A phenylalanine on one helix, flanked by leucines on another, marks a greasy patch on Ribonuclease VapC from a Flavobacteriales bacterium. This protein is the target, and the binder is a nanobody of 116 residues. Every structure here is a prediction, and every verdict on binding is calculated from those models, not measured.

Target sequence: MSGESLVLDTNVALFLLRGDRSAADAIAGQRVVISFITYMELLSKPGMSRAETKAVTAFVNEWPMIELDARIMEEAIRLRKTYRLKIPDAIVAATALTQQIPLLTADGDFERIKDEVAVLMYEV

Starting nanobody: QVQLQESGGGLVQPGGSLRLSCAASGDISRFLLMGWYRQSPGKQRELVATISLLGITNHVYSVKGRFTISRENAKNAWYLQMNSLKPEDTGVYYCHALRGSRLFSWGQGTQVTVSS

Modelled complex:
Amino acid sequence: MSGESLVLDTNVALFLLRGDRSAADAIAGQRVVISFITYMELLSKPGMSRAETKAVTAFVNEWPMIELDARIMEEAIRLRKTYRLKIPDAIVAATALTQQIPLLTADGDFERIKDEVAVLMYEV
Amino acid sequence: QVQLQESGGGLVQPGGSLRLSCAASGDISRFLLMGWYRQSPGKQRELVATISLLGITNHVYSVKGRFTISRENAKNAWYLQMNSLKPEDTGVYYCHALRGSRLFSWGQGTQVTVSS
């Protein structure tokens, strides 16, 4: 990756928390941001131990989080209608689109939007 | 920039053991990934083992069952316990870390020599 900013989806963030080497290599030296939906999903995972919660909290606080605003909401609505994305995916995609930043993901559903969003697929 | 210092290398006979230490000048409780790499004579630096923020470890196949990575957040350090050492384990061992997307440079390295 040539020094660009990246938006992570939740699955990539989970792989990083598990120590996935490919995910770590993909983000090393890059500017990374997350959407508020990824922030919520990581911190609201049921059944986390106290130690896991502390670690996940430290992890999400290392990244700038992009909050939902009117522009992201409008683009998420359009992207969901156009590409039949689930609402969380539409918000992640809209975040990448409005920030003009590539989306790093392992989720094949995002292939549908690559005409509008630079989608970087990494292999699990 | 956090500085890393390796120690614990030495000369040991085949079958012997060594424990390497990486001391960090900063708080490692936020490190996403901590690792050990080695460089054998005439070869490129290669991964040996990693430990994640959640404590999940990964070891390359050639050392699996013989080497164990671990960490002590309270001491800002992580370790490589090396057992059943073989001559092919000879090399300079470096620690390396990632916090967020920020890479911390290799330490100075510590020499491990396994020979009879």

Numbering runs sequentially along each chain and follows no antibody scheme. The patch comprises the target's Leu16, Leu17 and Phe59, with Arg18, Arg21 and Glu62 around it. The nanobody reaches the site with all three binding loops: CDR1 (including positions 30 to 33), CDR2 (50 to 56) and CDR3 (98 to 104). Each candidate edits the working design, the best nanobody so far, and is compared with it.

The first candidate combines R30S, R102G and L103R. The binder's Arg30 forms a salt bridge with the target's Glu62, Arg102 has no stable partner, and Leu103 rests on the target's Ala28. Predicted binding is reduced, and the complex cannot be modelled reliably. Serine cannot replace the salt bridge, a plausible cost, though three edits share the result.

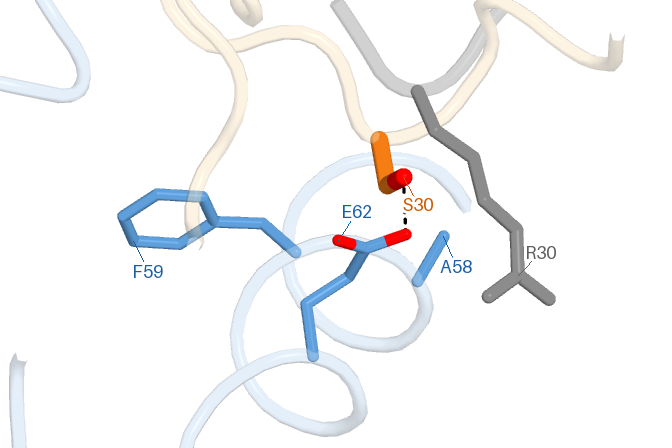
R30S near the target's Phe59 and Glu62, with the old side chain gray, the new one orange and target residues blue. In every panel, a dashed line is a polar contact in that particular model; a bond that most other predictions lack is treated as absent in the text.

L32V and G100P come next. The binder's Leu32 lies against the target's Leu16 and Phe59, while Gly100 grazes its Ile27, Glu62 and Trp63. The pair is predicted to impair binding, and no dependable pose emerges. Valine may be too short to reach the patch, or proline may restrict a backbone that needs glycine's freedom.

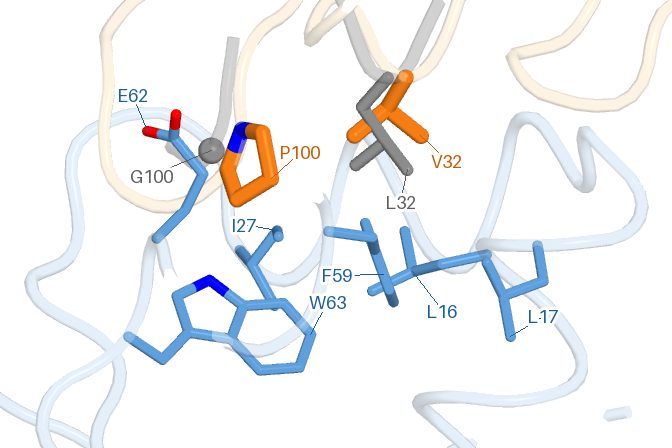
L32V and G100P with the target's Leu16, Ile27, Phe59 and Trp63.

Another candidate carries L53I and L103V. The binder's Leu53 touches the target's Ala55 and Phe59, and Leu103 touches its Ala28. This version is predicted to bind much more tightly and becomes the working design. Ile53 now meets the target's Leu17 and Ala55, while Val103 keeps the old contact. Isoleucine branches closer to the backbone than leucine and may fit between the helices better, but neither edit is tested alone.

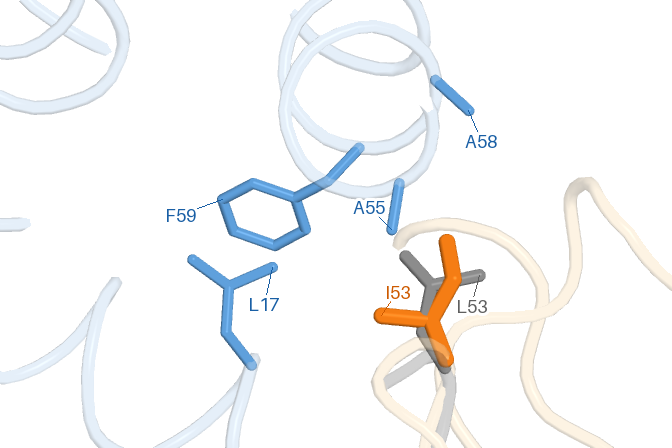
L53I among the target's Leu17, Ala55 and Phe59.

L32Y and L54P alter the binder's Leu32, on the target's Leu16 and Phe59, and Leu54, now beside its Leu17 and Glu52. Predicted binding is sharply reduced. The nanobody has no trustworthy placement, so any explanation is inference: tyrosine may crowd the patch, and proline may distort CDR2.

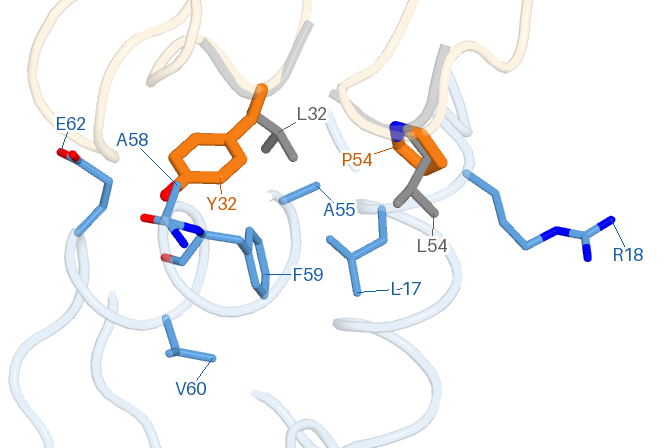
L32Y and L54P laid onto the earlier pose, near the target's Leu17 and Phe59.

T50D, R99I and R102K arrive together. The binder's Thr50 brushes the target's Gly19, Arg99 lies along its Glu62 in a salt bridge, and Arg102 has no regular partner. The set is predicted to diminish binding. Asp50 gains a salt bridge to the target's Arg21, which also accepts a hydrogen-bonding partner in the binder's Tyr37, and Lys102 reaches the target's Gly29 and Gln30. However, Ile99 holds no steady contact and Val103 leaves the target's Ala28. These losses apparently outweigh the gains.

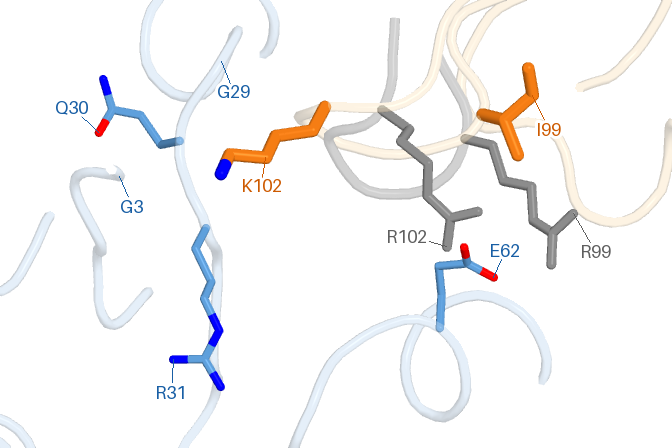
R102K and R99I with the target's Gly29, Gln30 and Glu62.

The next candidate pairs L32Y with L54T, replacing the binder leucines that cover the target's Leu16 and Phe59, and its Leu17 and Glu52. It is predicted to bind far more weakly, with no reliable pose. Tyrosine is common to both candidates with this pair of positions edited, which makes it a suspect, yet both also give up Leu54.

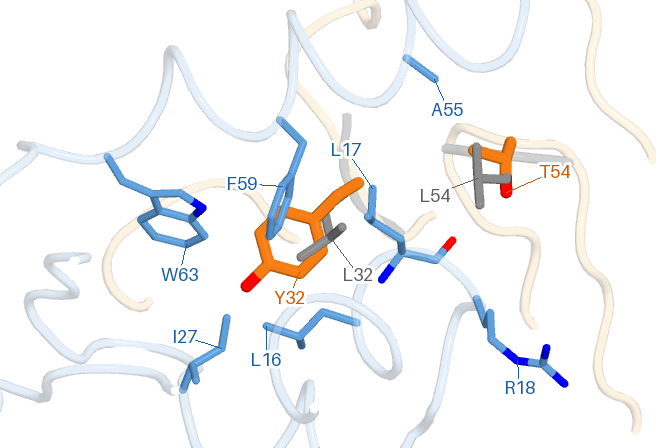
L32Y and L54T laid onto the earlier pose, near the target's Leu16, Leu17 and Phe59.

S52N joins V103T and F104Y. The binder's Ser52 hydrogen-bonds to the backbone of the target's Leu17 and nestles against its Arg18. Val103 touches the target's Ala28, and Phe104 has no lasting contact. Predicted binding is greatly reduced, and the docking is uncertain. Asparagine can also donate a hydrogen bond, but its extra length may not suit so close an approach.

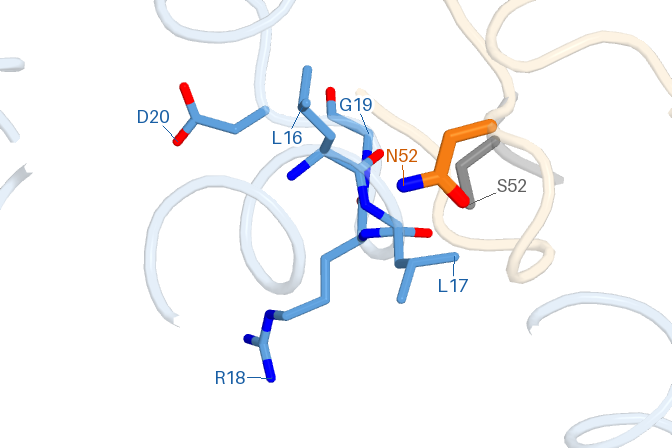
S52N laid onto the earlier pose, beside the target's Leu17 and Arg18.

S52I and R99K change the same serine, bonded to the target's Leu17 backbone, and the arginine paired with the target's Glu62. Together they are predicted to impair binding severely, leaving no credible pose. Isoleucine has no hydroxyl to offer. Lysine keeps the charge but lacks arginine's broad, flat end group, so either edit could matter.

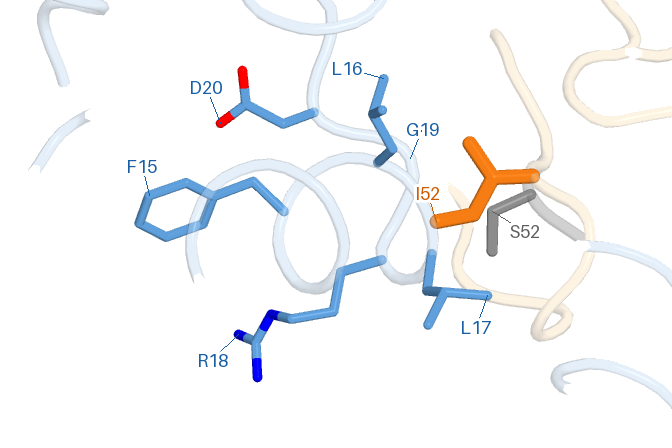
S52I laid onto the earlier pose, near the target's Leu17, Arg18 and Gly19.

With S29R, L33D and I56T, attention moves to the binder's Ser29, just reaching the target's Ala58, Leu33, over its Gly19, and Ile56, along its Arg18. The candidate is predicted to bind much more weakly and cannot be placed with confidence. Two hydrophobic contact residues become polar at once, and burying an aspartate may be especially costly.

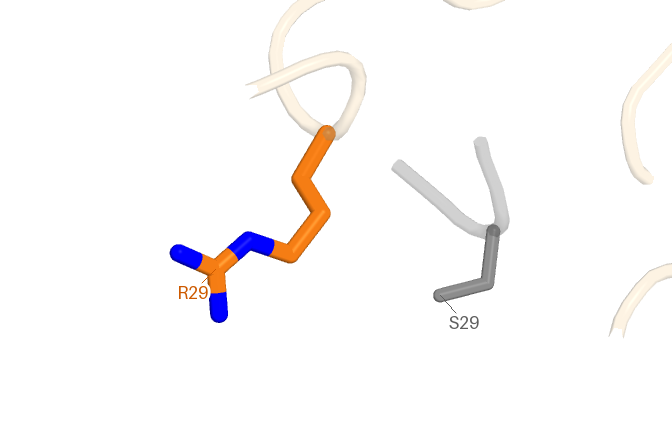
S29R laid onto the earlier pose, with no target residue close enough to draw.

I56R and L98F replace the binder's Ile56, against the target's Arg18, and Leu98, which spans its Ala24, Ile27 and Ala28. The edits are predicted to diminish binding substantially. The pose shifts, and Arg56 sits close to the target's Arg18, positive beside positive. Phe98 retains only the target's Ala24, and Val103 loses its Ala28 contact. Repulsion and an ill-fitting ring could both contribute.

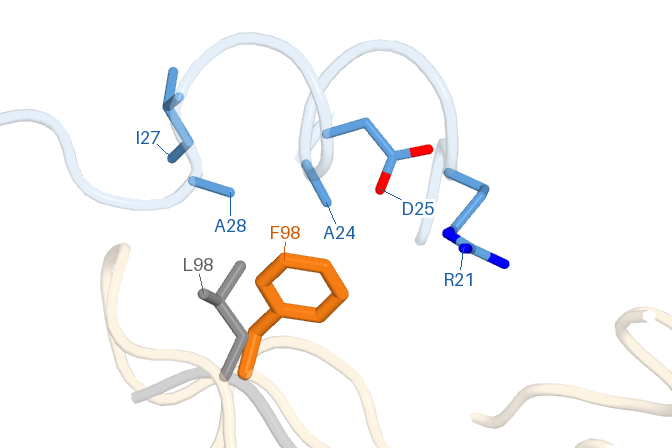
L98F with the target's Ala24, Ile27 and Ala28.

R30Y and S52V follow, at the binder's salt bridge to the target's Glu62 and its hydrogen bond to the target's Leu17 backbone. Predicted binding is heavily reduced, and no convincing complex forms in the model. Tyrosine has no positive charge and valine no hydroxyl, so two polar anchors probably go together.

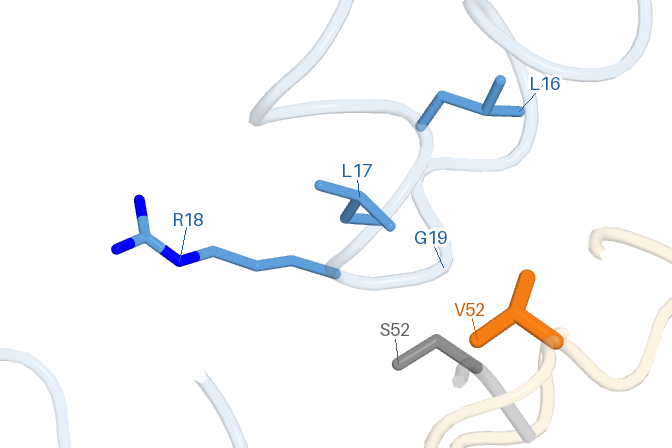
S52V laid against the target's Leu16, Leu17, Arg18 and Gly19.

In CDR3, G100Y and V103M replace a glycine that skims the target's Ile27, Glu62 and Trp63, and a valine on its Ala28. This candidate is predicted to bind far more weakly. Tyr100 does reach the target's Glu62, Trp63 and Pro64, and Phe104 picks up its Ala28. But Met103 finds no stable partner, Leu98 and Arg99 lose some packing, and Arg102 approaches the target's like-charged Arg31. The ring seems to win contacts by displacing its neighbours.

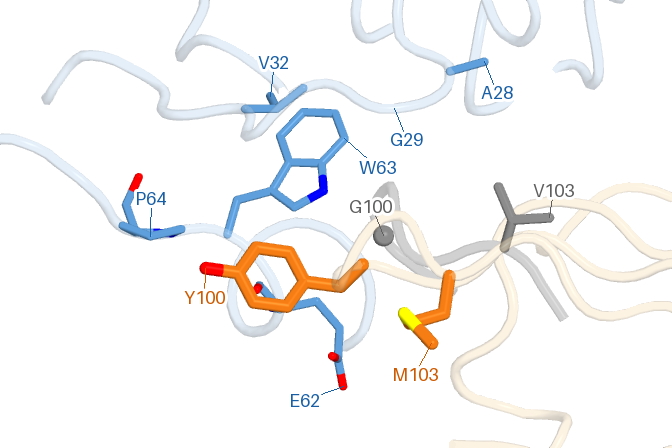
G100Y and V103M with the target's Ala28, Glu62, Trp63 and Pro64.

L32I, L98Q and R102Q make up the next candidate. The binder's Leu32 contacts the target's Leu16 and Phe59, Leu98 covers its Ala24, Ile27 and Ala28, and Arg102 has no consistent contact. The trio is predicted to improve binding and is carried forward. Ile32 keeps the target's Phe59, Gln98 only brushes its Ala24 and Ile27, and Gln102 meets its Gly29 and Gln30. Phe104 takes over the target's Ala28 from Val103, while Ile53 leaves the target's Ala55. These mixed changes do not clearly explain the gain.

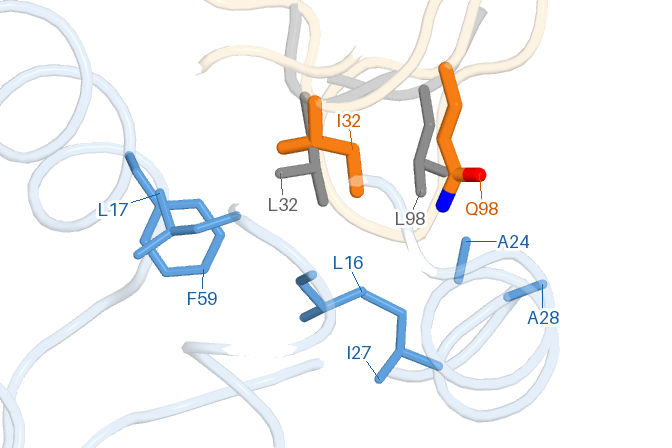
L32I and L98Q near the target's Leu16, Ala24, Ile27 and Phe59.

V103R and F104P then alter the binder's Val103, now without a steady partner, and Phe104, on the target's Ala28. They are predicted to boost binding, and both enter the working design. Arg103 lies against the target's Gly29, Pro104 only grazes its Ala28, and Gln102 loses its contacts. Ile32 and Gln98 settle onto the target's Ala24, with Gln98 hydrogen-bonding to its backbone. Proline may steady the loop in this arrangement. Arg103 also appeared in the first candidate, so its value may depend on its company.

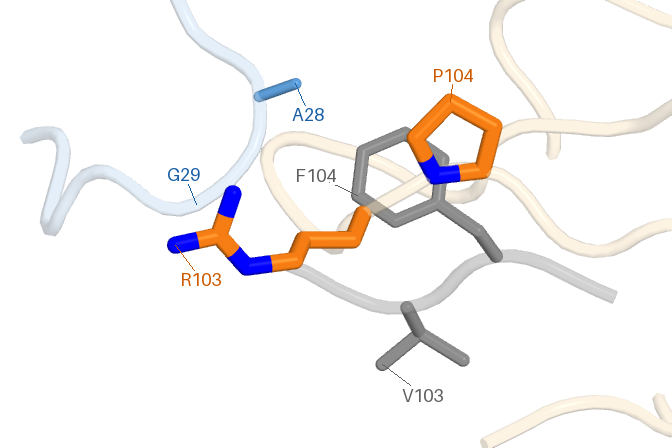
F104P and V103R beside the target's Ala28 and Gly29.

I56Y and G100H put rings in place of the binder's Ile56, on the target's Arg18, and Gly100, lightly touching its Ile27, Glu62 and Trp63. Predicted binding is reduced. Tyr56 still meets the target's Arg18 and His100 leans on its Glu62 and Trp63, so the contacts reveal no obvious fault. Once more, the loop may prefer glycine's flexibility.

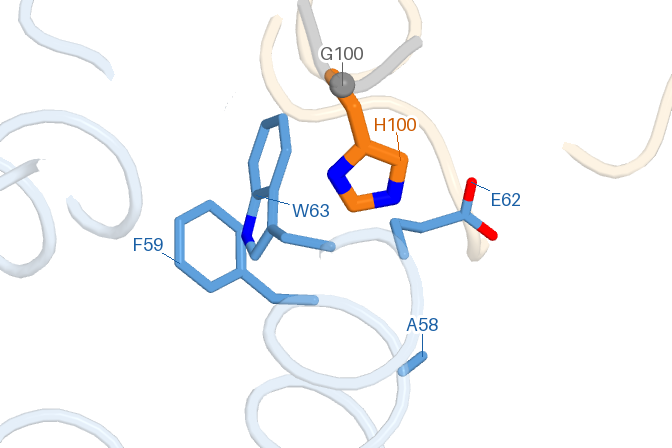
G100H near the target's Phe59, Glu62 and Trp63.

S52D and R103N exchange the serine bonded to the target's Leu17 backbone and the arginine on its Gly29. The pair is predicted to impair binding greatly, and the pose becomes unreliable. Aspartate might seem a match for the target's nearby Arg18, but it cannot donate a hydrogen bond to a backbone carbonyl as serine can.

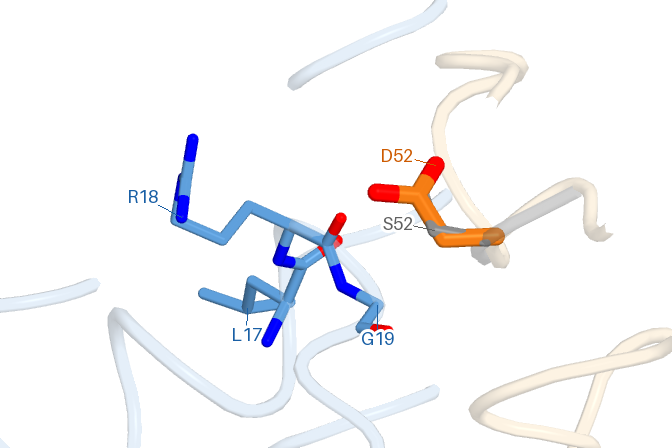
S52D laid onto the earlier pose, beside the target's Leu17, Arg18 and Gly19.

I53S and L54V shorten the binder's Ile53, now on the target's Leu17 and Phe59, and Leu54, also on its Leu17. This candidate is predicted to bind much more weakly. Val54 keeps its contact, but Ser53 merely brushes the target's Leu17 and Ala55. Lost hydrophobic cover at position 53 is the likeliest cause.

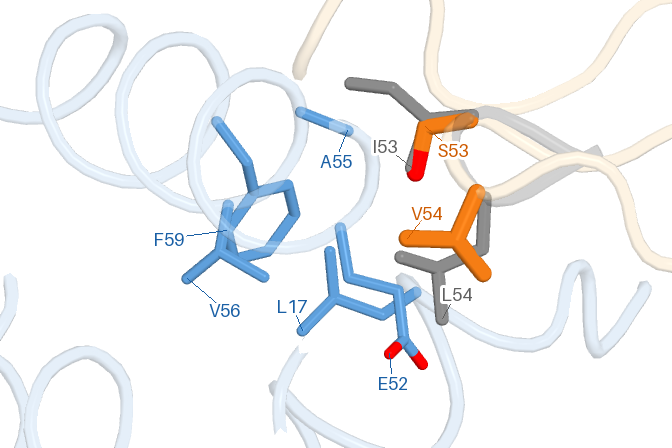
L54V and I53S with the target's Leu17, Ala55 and Phe59.

The best design overall carries L32I, L53I, L98Q, R102Q, L103R and F104P. Its modelled interface is confident, and it is predicted to bind far more tightly than the starting nanobody.

Final nanobody: QVQLQESGGGLVQPGGSLRLSCAASGDISRFILMGWYRQSPGKQRELVATISILGITNHVYSVKGRFTISRENAKNAWYLQMNSLKPEDTGVYYCHAQRGSQRPSWGQGTQVTVSS

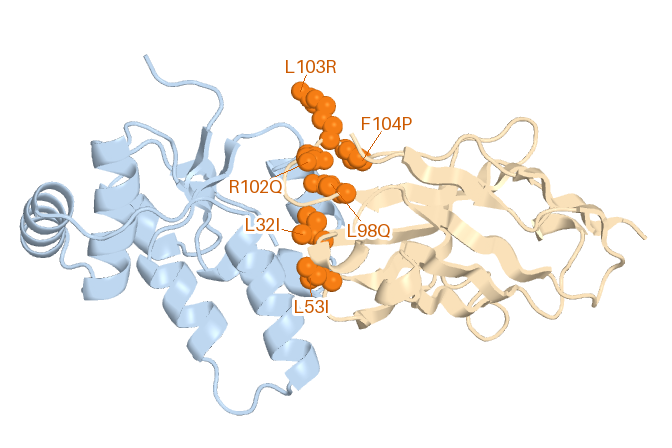
The whole final complex, target pale blue and binder pale orange, with side chains that differ from the start as orange spheres.

The predictions favor medium-sized aliphatic side chains over the target's Leu17 and Phe59: isoleucine at binder positions 32 and 53, and leucine at 54. Beside them, Leu33, Leu47 and Ile56 cover the target's stretch from Arg18 to Arg21. Polar anchors frame this core. Ser52 bonds to the target's Leu17 backbone, Arg30 and Arg99 pair with its Glu62, and Ser101 bonds to the backbone of its Gly29 and Gln30. CDR3 otherwise has some latitude, with glutamine at 98 reaching the target's Ala24 backbone, followed by Gln102, Arg103 and Pro104.

The models argue against replacing Ser52, Gly100 or either anchoring arginine, and against tyrosine at 32, a small polar residue at 53, or a positive charge facing the target's Arg18. Because edits always came in groups, these are patterns across candidates, and no single position is proven. Added contacts help the predicted binding most plausibly when the hydrophobic core and its anchors stay in place.